User: Which surface does this nanobody cover on its target, a Halobacterial output domain-containing protein from Halosimplex?

Target: MSTTTPGHSDDSQPPSESVVSSVAAHKGVDQVALPPLYEALDPDALDALFSTPDGTGGRVTFDYAGCTVECASDGSVDVRDAAV

Starting nanobody: EVQLVESGGGLVQPGGSLTLSCAASGSIFSIEASAWYRQAPGKKRELVAGIMYGDIKAYMDSVKGRFTISRDNAKNSVYLQMNSLRAEDTAVYYCAALLRITPGIPRMYWGQGTLVTVSS

Expert: It covers a largely hydrophobic patch formed by the target's helical Ala45, Leu46, Ala48, Leu49 and Phe50, loop residue Leu41, and strand residues Val60 and Phe62. Numbering is sequential along each chain. The structures and binding effects described here are all computed predictions, not measurements. Each design is compared with its parent, the best design so far.

User: What do A58S and M108G do?

Expert: In the parent, CDR2's Ala58 rests against target Phe50 and Val60, and CDR3's Met108 against target Ala48. The design scores far below the parent, with no reliable binding pose. Added polarity at 58 or the missing side chain at 108 could be responsible.

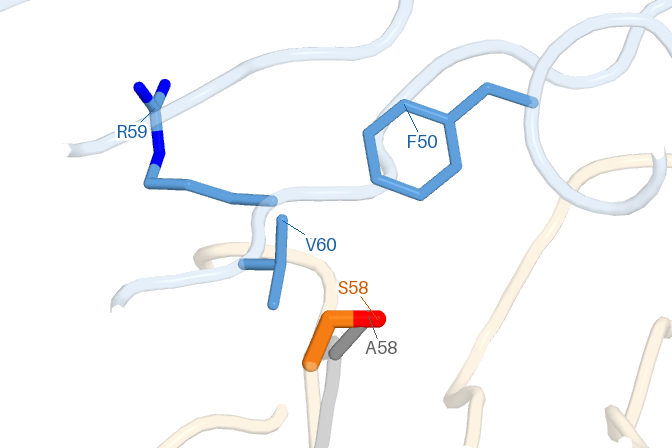
A58S beside target Phe50, Arg59 and Val60, with the old side chain gray, the new one orange and target residues blue. Here and below, any dashes link polar atoms that lie close in one sampled model; a bond that most other predictions lack is treated as absent in the text.

User: And I56V with Y59F?

Expert: Both lie in CDR2, where Ile56 touches target Leu41 and Phe62, and Tyr59 makes a backbone hydrogen bond with target Arg59. The pair is predicted to be tolerated, without gain, so the parent stays. Val56 keeps only the Leu41 contact, while Phe59 preserves the bond, which needs no hydroxyl.

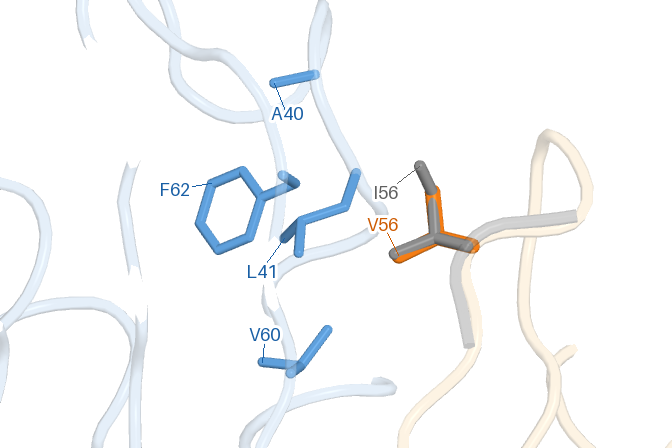
I56V near target Leu41 and Phe62.

User: What about A33F and I56Y?

Expert: Ala33 in CDR1 contacts target Leu49, and Ile56 meets target Leu41 and Phe62. The modelled interface deteriorates sharply. No dependable pose emerges, perhaps because one or both rings fit poorly.

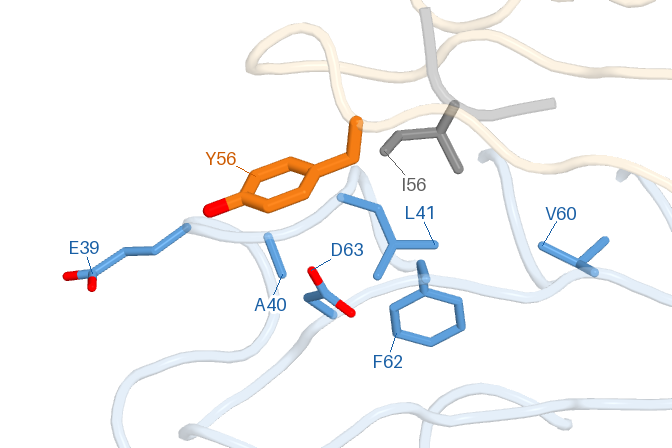
I56Y among target Leu41, Val60 and Phe62.

User: How do M52Y and Y59Q fare?

Expert: CDR2's Met52 lies among target Leu41, Ala45, Leu46 and Leu49, while Tyr59 pairs with the target strand. This design ranks far lower and cannot be placed with confidence. Burying a hydroxyl among leucines may be costly, though Gln59 could also contribute.

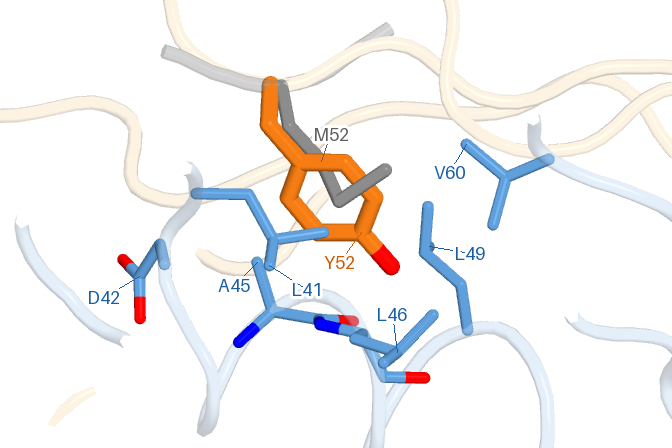
M52Y facing target Leu41, Ala45, Leu46 and Leu49.

User: What happens with A33I and A58D?

Expert: Binder Ala33 touches target Leu49, and Ala58 touches target Phe50 and Val60. The combination is predicted to be severely damaging, leaving no credible pose. A carboxylate against that hydrophobic surface is a plausible cause, although its effect is not isolated.

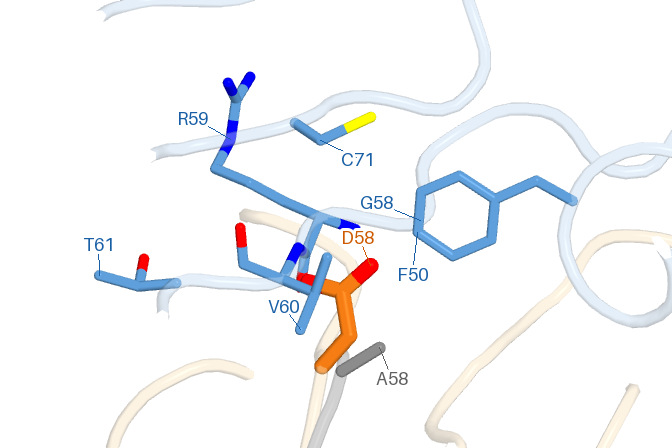
A58D near target Phe50, Arg59 and Val60.

User: And G50L with Y59P?

Expert: Gly50 in CDR2 only grazes target Leu49, and Tyr59 bonds to the backbone of target Arg59. The result is far inferior by the score, and its pose is uncertain. Leucine may lack room, and proline, having no amide hydrogen, may disrupt the backbone pairing.

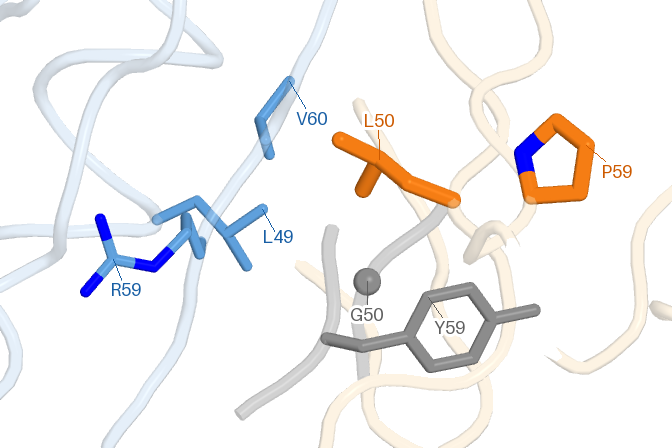
G50L and Y59P with target Leu49, Arg59 and Val60.

User: What do E32Y, L98V and M108V do together?

Expert: CDR1's Glu32 sits near the like charge of target Asp42. In CDR3, Leu98 contacts target Ala45 and Ala48, and Met108 contacts Ala48. The design scores far below the parent. Tyr32 lies against target Asp42, Asp44 and Ala45, and Val108 against target Ala48 and Thr52, but Val98 loses target Ala45 and Ala58 loses target Phe50. Poorer hydrophobic packing may outweigh any relief of charge repulsion.

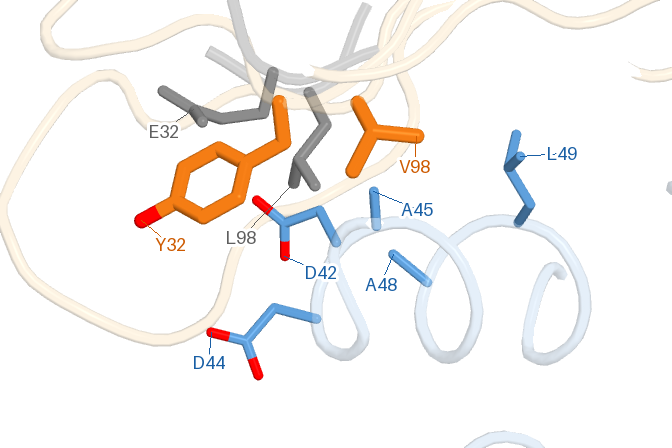
L98V and E32Y beside target Asp42, Asp44, Ala45 and Ala48.

User: What about A33W and K57W?

Expert: Ala33 meets target Leu49, while CDR2's Lys57 brushes target Arg59, Val60 and Thr61. The pair ranks far lower, with no trustworthy pose. Tryptophan may be too large at 33, but there are no contacts to confirm it.

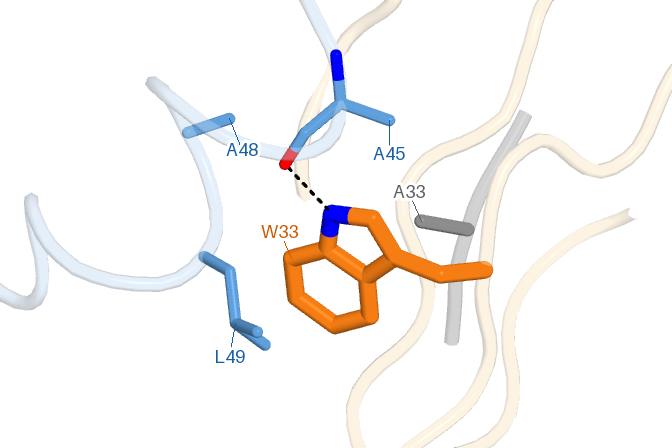
A33W facing target Ala45, Ala48 and Leu49.

User: And A35T with A58V?

Expert: CDR1's Ala35 just reaches target Leu49, and Ala58 sits against target Phe50 and Val60. Together these mutations are predicted to be highly damaging, and no convincing complex forms. Both introduce branching where space may be tight.

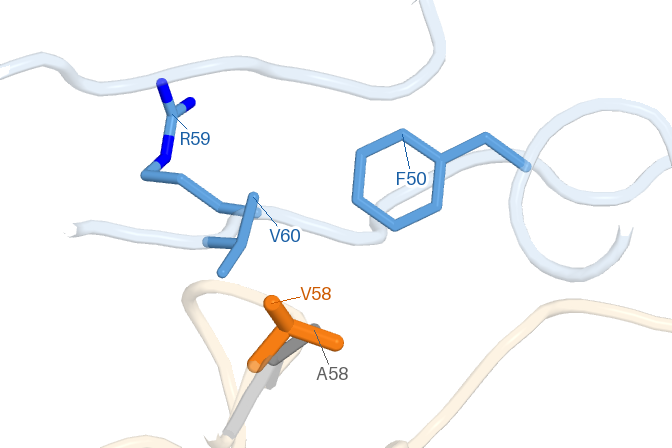
A58V beside target Phe50, Arg59 and Val60.

User: What comes of M52Y, I56Y and M108Y?

Expert: In the parent, Met52 lies among target Leu41, Ala45, Leu46 and Leu49, Ile56 meets target Leu41 and Phe62, and Met108 rests on target Ala48. By the score, this design is much inferior. It has no reliable placement on the target. Tyrosines at 52 and 56 each appear in an earlier low-ranking design, which suggests that their bulk or their hydroxyls suit this surface poorly, but the three effects cannot be separated.

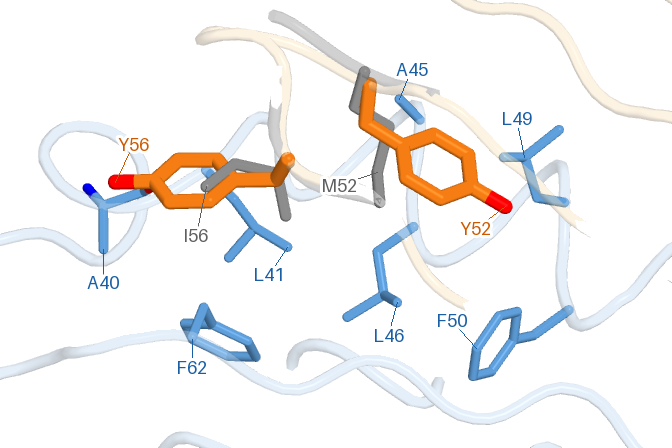
M52Y and I56Y near target Leu41, Ala45, Leu46, Leu49 and Phe62.

User: How do K57L and L98F fare?

Expert: Lys57 skims target Arg59, Val60 and Thr61, and Leu98 covers target Ala45 and Ala48. The modelled interface improves, and this design becomes the parent. Phe98 keeps both contacts and adds target Asp44, while Leu57 remains peripheral. Framework Leu47 gains target Gly58, and Met52 loses target Leu41. The ring's broader coverage of the helix is a likely reason, though neither mutation is tested alone.

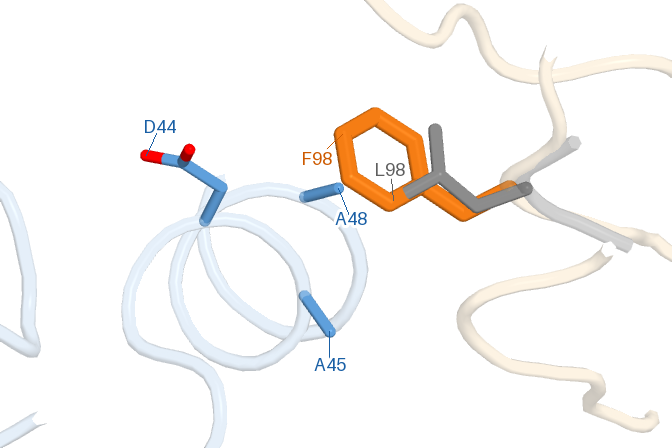
L98F beside target Asp44, Ala45 and Ala48.

User: What about A33L and M52F?

Expert: Ala33 touches only target Leu49, and Met52 now contacts target Ala45, Leu46 and Leu49. The design scores above the parent, so both mutations are carried forward. Leu33 spans target Ala45 and Leu49, while Phe52 keeps methionine's contacts and recovers target Leu41. Elsewhere, binder Leu47 trades target Gly58 for Leu49, Ala58 loses target Phe50, and framework Met60 loses target Gly57.

The two larger side chains probably fill the hydrophobic patch more completely. Phenylalanine supplies a ring without tyrosine's hydroxyl, and leucine may fit at 33 more easily than a rigid ring or beta-branched isoleucine. Those comparisons are tentative, since each earlier variant comes with other mutations.

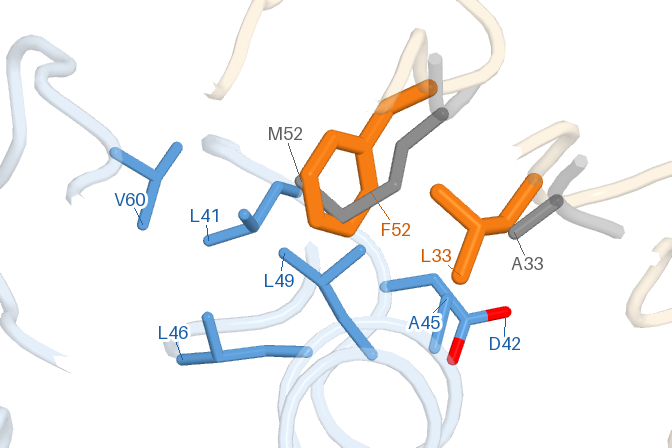
M52F and A33L facing target Leu41, Ala45, Leu46 and Leu49.

User: And G54R with I101V?

Expert: Neither Gly54 in CDR2 nor Ile101 in CDR3 makes a lasting contact with the target. The design ranks about level with the parent, which is retained. Arg54 only brushes target Glu39 and Ala40, and Val101 still has no consistent partner, so there is probably too little new interaction to matter.

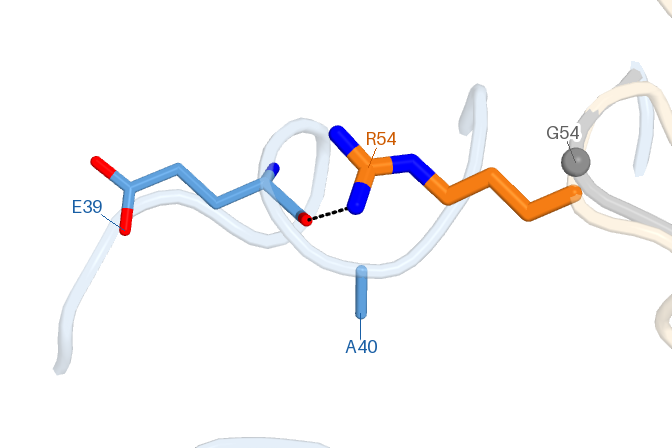
G54R near target Glu39 and Ala40.

User: What do F52I and F98H do?

Expert: Phe52 covers target Leu41, Ala45, Leu46 and Leu49, and Phe98 lies over target Asp44, Ala45 and Ala48. This combination ranks lower. Ile52 reaches only Ala45, giving up the leucines, while His98 keeps Asp44 and Ala48 but loses Ala45. Binder Leu33 also shifts from target Ala45 to Ala48. A shorter side chain at 52 and a smaller, more polar ring at 98 seem to leave the helix less well covered.

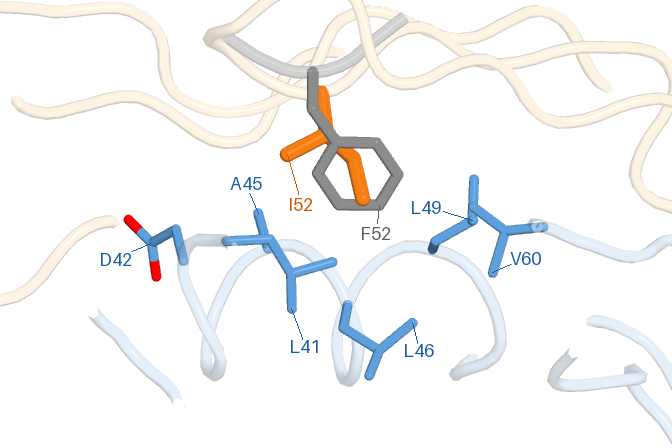
F52I among target Leu41, Ala45, Leu46 and Leu49.

User: What happens with G54R, D55G and I56P?

Expert: These are neighbours in CDR2. Gly54 and Asp55 have no persistent target contact, while Ile56 touches target Leu41 and Phe62. The set is predicted to be advantageous, and all three mutations enter the new parent. Arg54 hydrogen bonds to the backbone of target Tyr38 and lies against Tyr38 and Ala40. Pro56 keeps isoleucine's contacts, and Gly55 still makes none.

Since G54R brings no gain when paired with I101V, its surroundings appear to matter. Glycine and proline may reshape the turn so that the arginine can reach the target. Removing a negative charge may also help against this acidic protein.

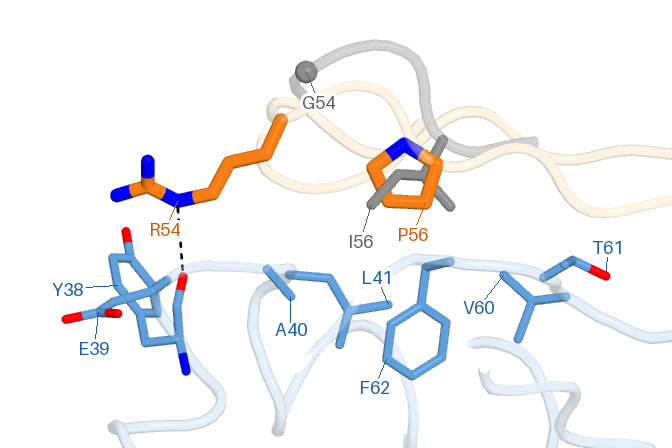
I56P and G54R with target Tyr38, Ala40, Leu41 and Phe62.

User: How do R54K and F98Y fare?

Expert: Arg54 bonds to the backbone of target Tyr38 and contacts Tyr38 and Ala40, while Phe98 covers target Asp44, Ala45 and Ala48. The modelled interface is essentially unchanged, and the parent stays. Lys54 and Tyr98 reproduce those contacts, and framework Tyr37 gains target Pro53. Lysine is another long, positively charged hydrogen bond donor, which probably lets it stand in for arginine. Position 98, beside an aspartate, may be exposed enough to accept a hydroxyl.

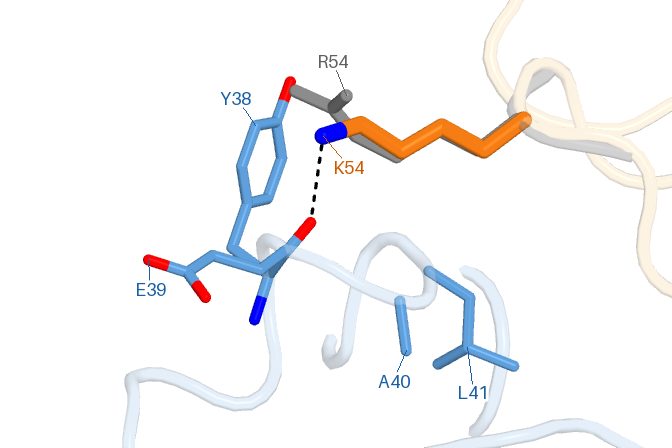
R54K beside target Tyr38, Glu39 and Ala40.

User: What about F52E and L57R?

Expert: In this parent, Phe52 contacts target Leu41, Ala45, Leu46, Leu49 and also Val60. Leu57 merely skims target Arg59, Val60 and Thr61. The design scores far below the parent. Of the ring's partners, Glu52 retains only Leu41. It makes a hydrogen bond to the backbone of target Asp42 but sits close to that residue's negative charge, and binder Glu32 stops packing against Asp42. Arg57 stays marginal, near Val60 and Thr61. Lost hydrophobic contact and added repulsion at 52 are the likeliest causes.

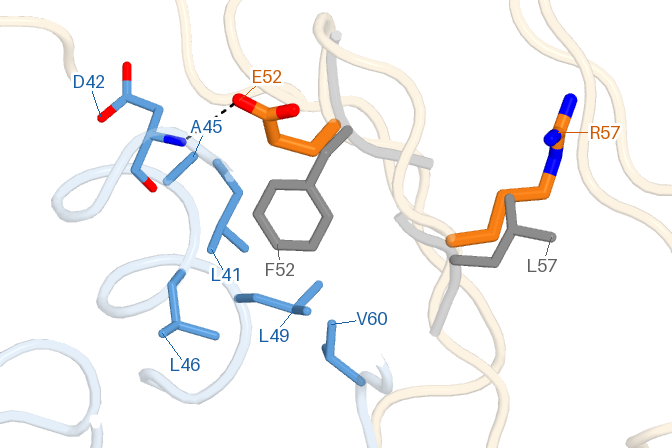
F52E and L57R, with target Leu41, Asp42, Leu46, Leu49 and Val60.

User: And L33A with F52M?

Expert: These restore the starting residues where Leu33 touches target Ala45 and Leu49, and Phe52 touches target Leu41, Ala45, Leu46, Leu49 and Val60. The modelled interface deteriorates greatly. Ala33 reaches only Leu49 and Met52 only Ala45. Binder Leu47 gains packing and a backbone hydrogen bond with target Gly58, and Arg54 gains a backbone bond with target Asp42. However, Arg54 loses target Ala40, and Glu32 no longer packs against target Asp42. The new bonds apparently cannot make up for a poorly filled hydrophobic centre.

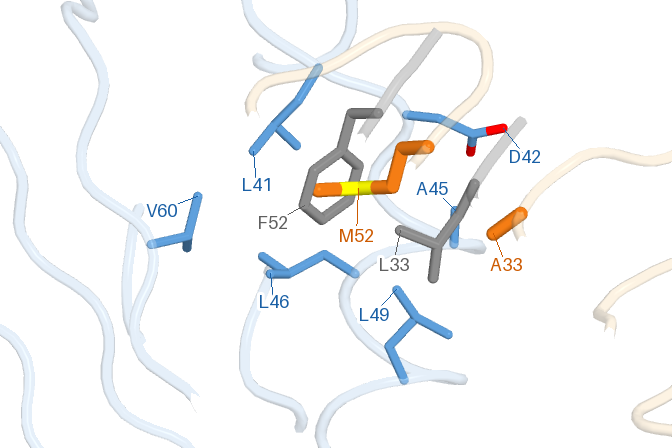
F52M and L33A near target Leu41, Ala45, Leu46 and Leu49.

User: Which design ranks highest overall?

Expert: It is the one carrying A33L, M52F, G54R, D55G, I56P, K57L and L98F. It scores far above the starting nanobody, and its interface is predicted with confidence.

Final nanobody: EVQLVESGGGLVQPGGSLTLSCAASGSIFSIELSAWYRQAPGKKRELVAGIFYRGPLAYMDSVKGRFTISRDNAKNSVYLQMNSLRAEDTAVYYCAAFLRITPGIPRMYWGQGTLVTVSS

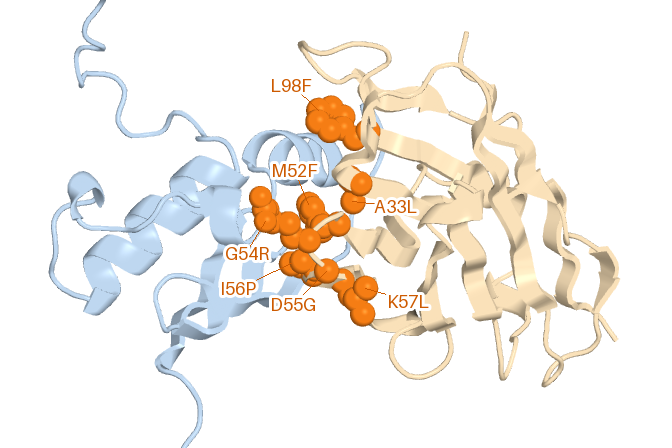
The whole final complex, with the target pale blue, the binder pale orange and the side chains that differ from the start as orange spheres.

User: So what does this target want from a binder?

Expert: The predictions favor close hydrophobic coverage of the target helix and the surface beside it. Phenylalanine at binder position 52 is central, meeting target Leu41, Ala45, Leu46, Leu49 and Val60, with leucine at 33 alongside. At 98 they favor phenylalanine or tyrosine over target Asp44, Ala45 and Ala48. At the edge, arginine or lysine at 54, followed by Gly55 and Pro56, reaches the backbone of target Tyr38, while the proline covers target Leu41 and Phe62.

Several original binder residues support this core. Tyr37 bonds to the backbone of target Leu49, Leu47 rests on target Leu49 and Phe50, and Met108 covers target Ala48. The backbone at 59 pairs with target Arg59, which also forms a salt bridge with binder Asp61.

The predictions disfavor designs with a charged, shorter or hydroxyl-bearing side chain at 52, an aromatic ring or isoleucine at 33, tyrosine at 56, or valine or histidine at 98. They also favor keeping Ala35, Gly50 and Ala58 small, a ring at 59 and methionine at 108. Because every design changes several residues at once, each of these preferences is an inference from combinations.